A binder at this site faces a mixed surface: exposed strand backbone that needs hydrogen-bond partners, nonpolar side chains that favor burial, and histidines and charged groups that water already serves well. The target is cleavage and polyadenylation specificity factor subunit 5, and the binder is a nanobody, numbered sequentially along its chain. Every structure here is computed, and every effect on binding is a judgment from a predicted interface, with nothing measured.

Target sequence: MAAQQHQPIAMVHHQLSAVVSVQRTINLYNLEKYTFGKKEAQMEKDTSVAARLLRMKDMYEREGMRRTVDAVLLVHQHNHPHVLLLQIGNTFFKLPGGRLKPGENEVDGLKRKLTKKLAPNYSNYQLDWEVGELLCQWWRPNFETLQYPYIPPHITRPKECKKIFLVQLPERCVFAVPKNLKLLAVPIFDLYDNASQYGPIISSLPQTLGRFNFTYL

Starting nanobody: QVQLVESGGGLVQAGGSLRLSCAASGRTFSIKIMGWFRQAPGKEREFVAAINRRFGYTYYADSVKGRFTISRDNAKNTVYLQMNSLKPEDTAVYYCAASSPSPVMIDDPDVYDYWGQGTQVTVSS

The binder's CDR2 loop meets target Q77, H78, H80 and the stretch from P187 to D190. Its CDR3 runs along the target strand from K182 to A185 and reaches L31, F36 and K38. Each round alters the incumbent, the best design so far, and changes always name binder residues.

Round 1 makes F55G+S102N. Binder F55 rests against target H80, P187 and F189, while S102 forms a backbone hydrogen bond with target A185. Basically, the pair pushes predicted binding downward. N102 keeps the backbone bond, but G55 has no lasting contact, and binder Y57 and M105 lose their hold on target Q77 and K38, respectively. Removing the ring is the likelier cause, though neither change is tested alone.

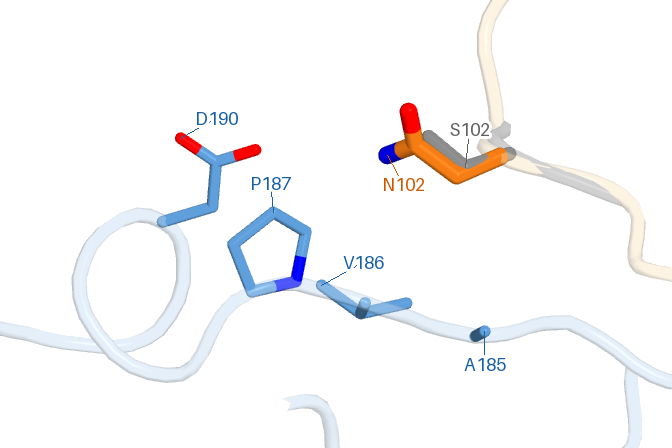
S102N beside target A185, V186, P187 and D190, with the old side chain gray, the new one orange and target residues blue. Dashes in these pictures mark polar contacts in a single prediction; the text follows the consensus of the predictions, so the two can differ.

Round 2 makes R54K+D110W. Binder R54 lies against target F189 and forms a salt bridge with D190, and D110 forms another with target K38. Against the incumbent, this pair likely ties on predicted binding and is not kept. K54 preserves both of arginine's interactions, as suits another long cation. W110 trades its salt bridge for contact with target N180, L181 and K182, which may be a roughly even exchange.

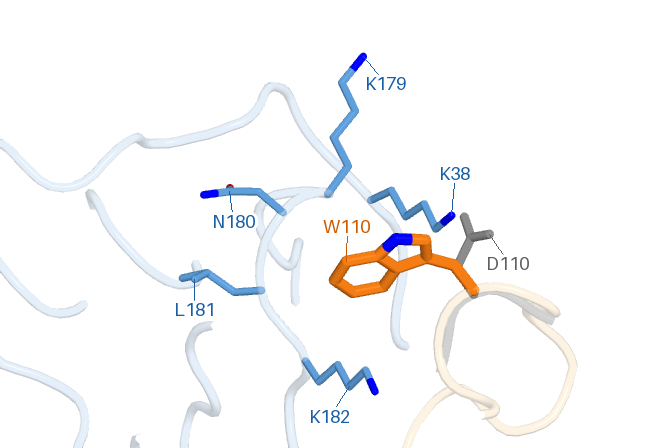
D110W with target K38 and K179 through K182.

Round 3 makes F55L+V111S. Binder F55 covers target H80, P187 and F189, and V111 hydrogen-bonds through its backbone to target K182. With these changes, the modelled complex seems more loosely bound. S111 keeps the backbone bond, but L55 reaches only F189. Binder P101 gains target F93, while binder V104 loses target L31. Leucine may be too small to span the patch that the ring covers, although V111S could share the blame.

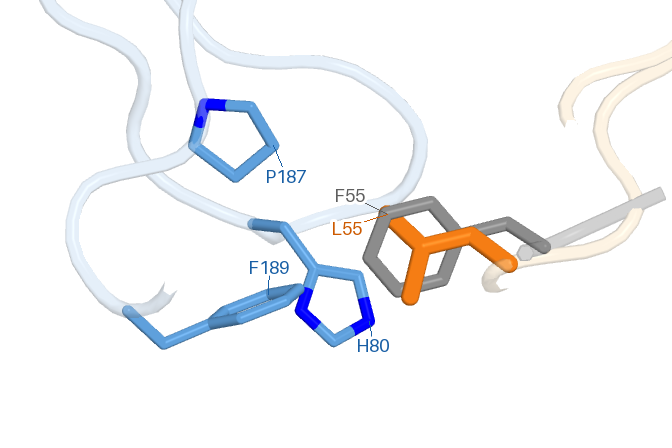
F55L with target H80, P187 and F189.

Round 4 makes Y57A+P103T. Binder Y57 hydrogen-bonds to the backbone of target Q77 and sits against Q77, H78 and H80, whereas P103 only grazes target L183 and L184. Basically, the combination lowers predicted binding. A57 hardly reaches Q77 and H78, and binder F55 swaps target F189 for H82. T103 remains as peripheral as proline, so the missing tyrosine is the more plausible explanation.

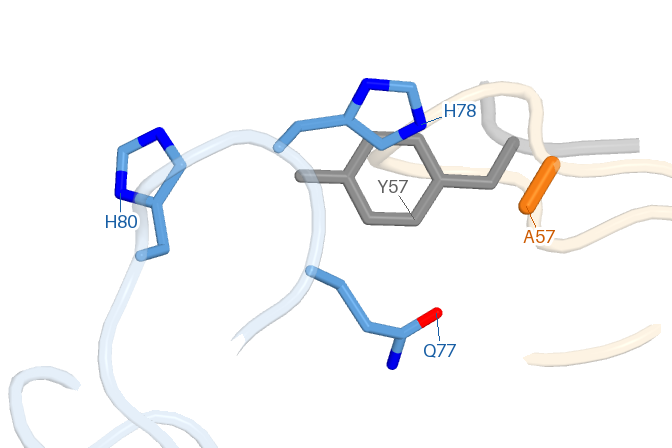
Y57A with target Q77, H78 and H80.

Round 5 makes P103Q alone, replacing the proline that skims target L183 and L184. Against the incumbent, P103Q likely loses on predicted binding. Glutamine settles against target K182 and L184, so the design fares worse despite added contact. The contacts do not explain this, though a longer side chain might crowd the strand.

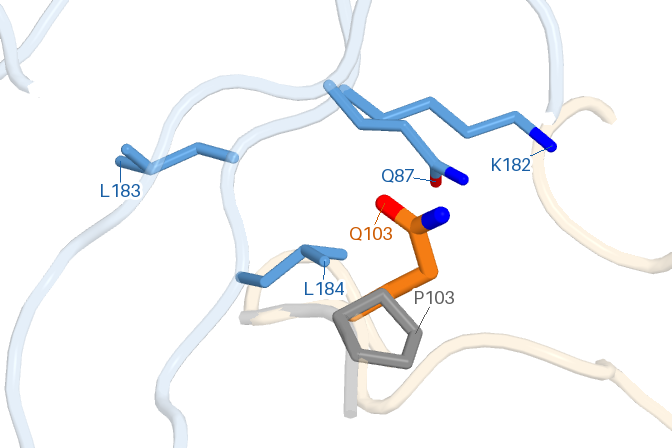
P103Q with target Q87, K182, L183 and L184.

Round 6 makes V104A+D113I. Binder V104 nestles among target L31, F36, L183, L184 and A185 and shares a backbone hydrogen bond with L183. Binder D113 forms a salt bridge with target K182. With both replaced, the predicted complex seems less tightly bound. A104 keeps the backbone bond but loses L31 and A185, and I113 finds no regular partner. A salt bridge appears between binder K32 and target D190, apparently too little to offset an underfilled pocket, the lost charge pair, or both.

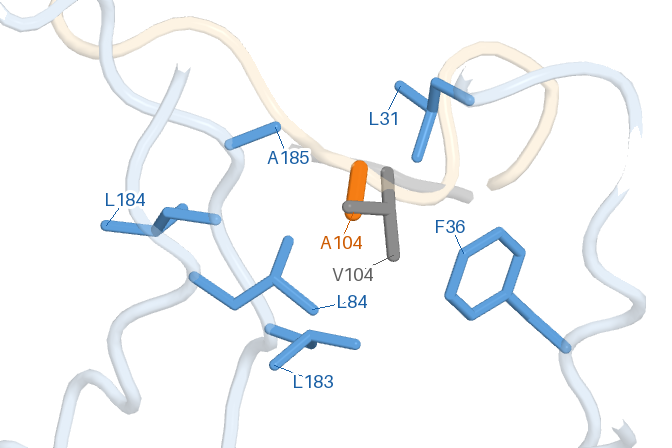
V104A with target L31, F36, L84, L183, L184 and A185.

Round 7 makes D110S, changing an aspartate paired with target K38. Basically, D110S leaves predicted binding about where it was, and the incumbent stays. Serine hydrogen-bonds to the same lysine. Together with round 2, this suggests that the charge at 110 is dispensable, perhaps because binder D108 also pairs with K38.

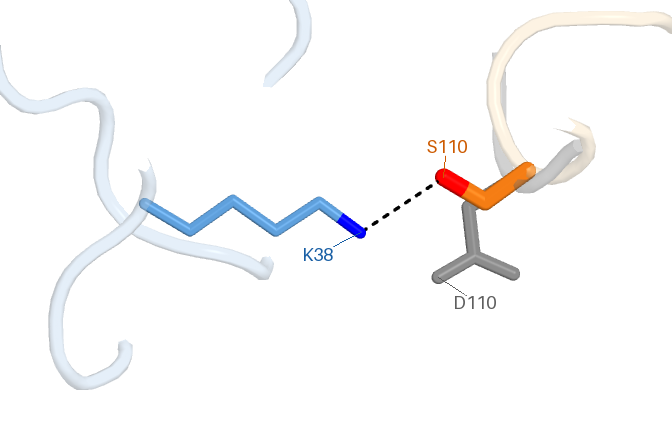
D110S with target K38.

Round 8 makes P103Y, again at the proline that brushes target L183 and L184. Against the incumbent, the tyrosine is expected to lose on binding. It hydrogen-bonds to target Q87 and presses against Q87, K182 and L184. Meanwhile, binder V104 loses target L31 and binder D113 loses its salt bridge with K182. The ring seems to make its contacts at its neighbors' expense.

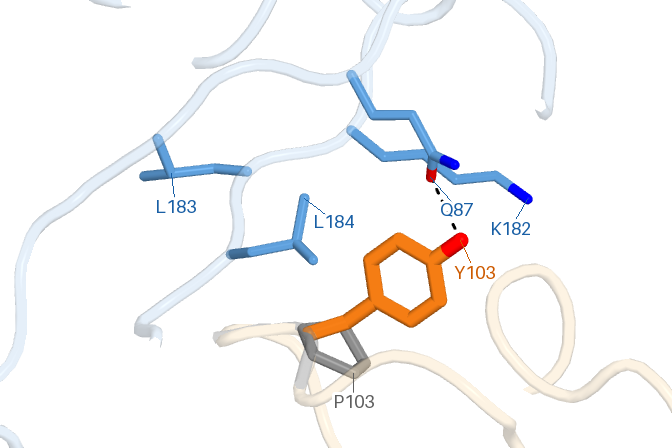
P103Y with target Q87, K182, L183 and L184.

Round 9 makes S102Y, where serine's contribution is the backbone bond to target A185. With S102Y, the modelled complex seems more tightly bound, and this design becomes the incumbent. The backbone bond survives, and the ring lies against target V186, P187 and D190. It probably helps by covering partly nonpolar surface that serine leaves open while preserving the strand pairing.

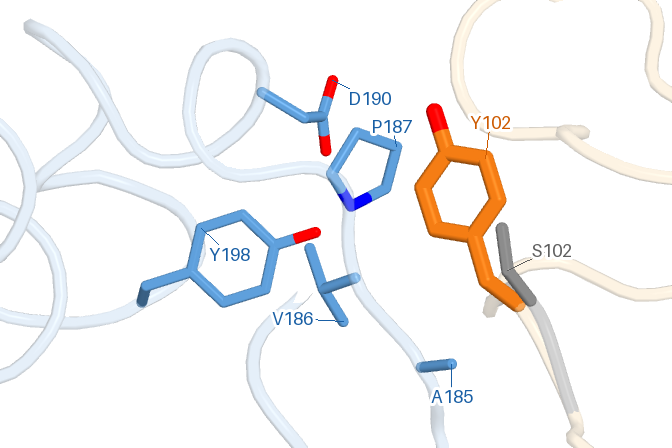
S102Y with target A185, V186, P187, D190 and Y198.

Round 10 makes P103F on that new background, where the proline still only skirts target L183 and L184. Basically, P103F pushes predicted binding down. The ring contacts target Q87, K182 and L184, and the salt bridge from binder D113 to K182 again disappears. Since phenylalanine and tyrosine both do this, bulk near K182 is a likelier problem than the hydroxyl.

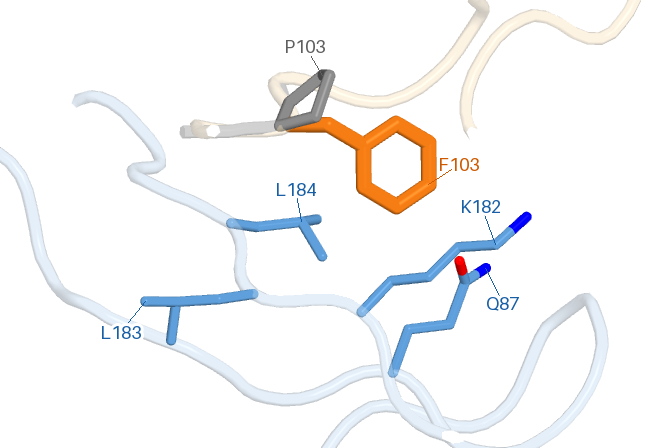
P103F with target Q87, K182, L183 and L184.

Round 11 makes Y59F, at a tyrosine that hydrogen-bonds to target Q77. Against the incumbent, Y59F likely ties on computed binding, so tyrosine stays. Without the hydroxyl, the ring makes only glancing contact with Q77. The bond seems to be worth little here, perhaps because water can satisfy the same groups.

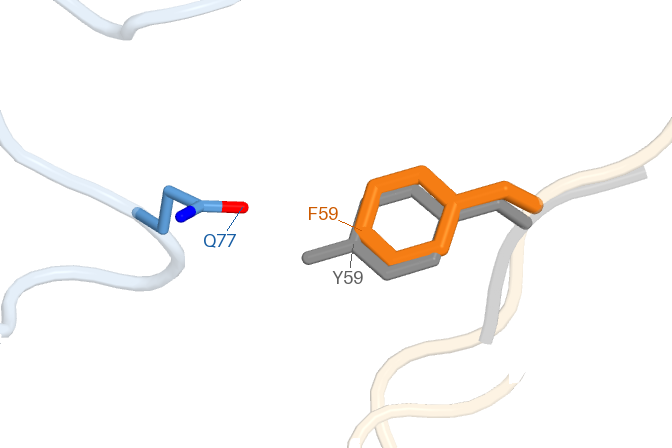
Y59F with target Q77.

Round 12 makes Y57W. In the incumbent, binder Y57 leans on target Q77 and H78. With Y57W, the predicted complex seems more tightly bound, and the change is carried forward. Tryptophan keeps those partners and extends to target H80 and H82, while binder F55 regains contact with H80. The broader ring probably suits this histidine-rich surface, consistent with the loss in the round that put alanine here.

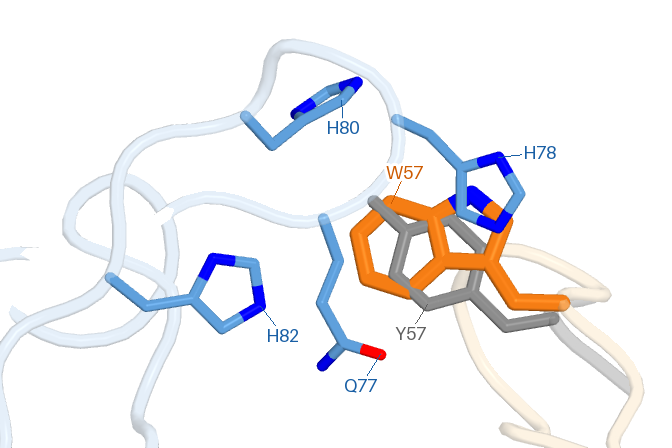
Y57W with target Q77, H78, H80 and H82.

Round 13 makes N52Y+P103I. Binder N52 has no consistent partner on the target, and P103 lightly touches target L183 and L184. Basically, the pair pushes predicted binding upward, and both changes join the incumbent. Y52 hydrogen-bonds to target Q77, binder Y59 gains a bond to target H78, and the backbone of binder V111 again bonds to target K182. I103 only skims K182, L183 and L184. The added hydrogen bonds may explain the gain, but neither change can be credited alone. Proline is evidently not required at 103, and isoleucine may be tolerated because it stays off the strand.

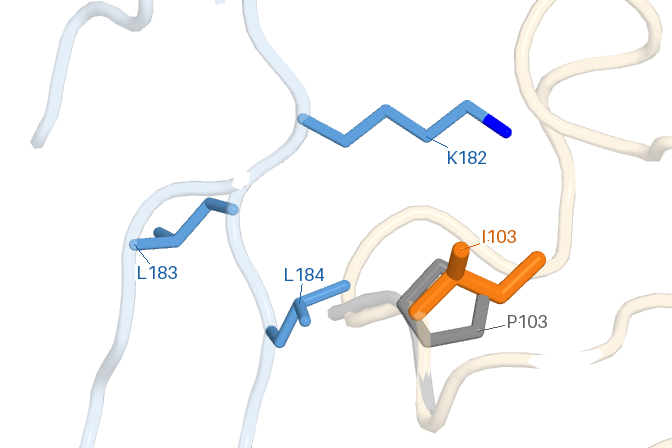
P103I with target K182, L183 and L184.

Round 14 makes P101W, replacing a proline that rests on target L184. Against the incumbent, P101W is predicted to roughly tie on binding and is not adopted. Tryptophan keeps L184 and also reaches target Q87, F93 and Q197. The contacts do not reveal why this wider coverage brings no benefit.

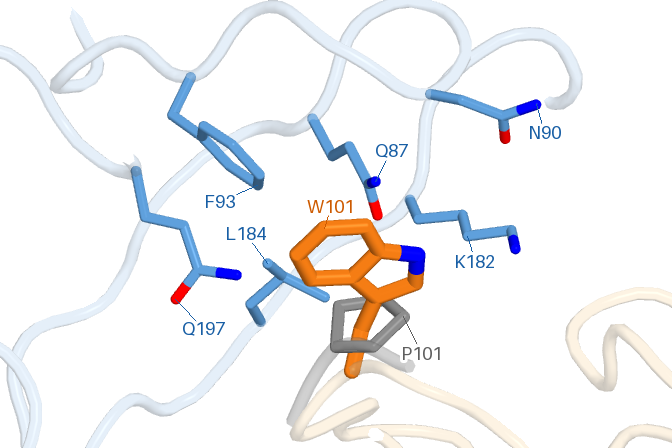
P101W with target Q87, N90, F93, K182, L184 and Q197.

Round 15 makes Y102K+V104I. Binder Y102 bonds to the backbone of target A185 and covers V186, P187 and D190, while V104 fills the pocket by target L31 and F36 and bonds to the backbone of L183. With these changes, the modelled complex seems far more loosely bound. I104 keeps valine's nonpolar partners, but both backbone bonds vanish. K102 instead hydrogen-bonds to target Q77 and lies against H82 and P187. CDR2 rearranges too: Y52 leaves Q77 for target P187 and D190, F55 loses P187, and W57 loses Q77. Broken strand pairing probably explains the size of the drop, though either change could trigger it.

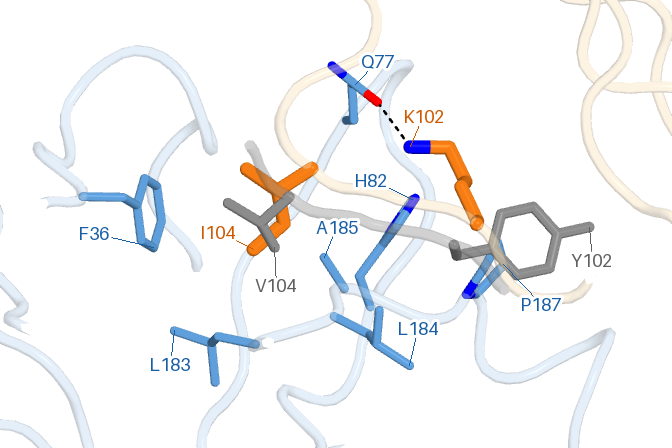
Y102K+V104I with target F36, Q77, H82, L183, L184, A185 and P187.

The best design overall comes from round 13 and carries N52Y+Y57W+S102Y+P103I. Its interface is modelled with confidence, and its predicted binding is far better than that of the start.

Final nanobody: QVQLVESGGGLVQAGGSLRLSCAASGRTFSIKIMGWFRQAPGKEREFVAAIYRRFGWTYYADSVKGRFTISRDNAKNTVYLQMNSLKPEDTAVYYCAASSPYIVMIDDPDVYDYWGQGTQVTVSS

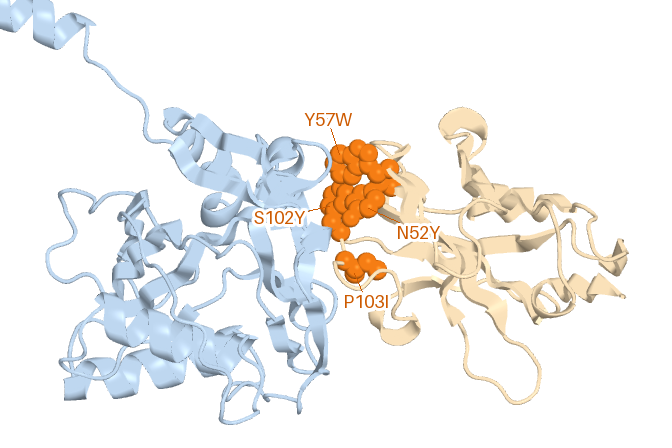
The whole final complex, with the target pale blue, the binder pale orange and side chains that differ from the start as orange spheres.

The predictions favor a CDR3 that pairs its backbone with target A185 and L183 through binder positions 102 and 104, with tyrosine at 102 covering V186 and P187 and valine at 104 filling the nonpolar pocket. In CDR2 they favor broad aromatic side chains: tryptophan at 57 across the target histidines and phenylalanine at 55 over P187 and F189. Tyrosine at 52, bonding to target Q77, and isoleucine at 103 are supported only as a pair. Binder D108 and D113 complement target K38 and K182, though neither is tested alone, while positions 54, 59, 101 and 110 appear more forgiving. The predictions argue against shrinking 55, 57 or 104, against glutamine or aromatic rings at 103, and most strongly against changes that disrupt the backbone pairing.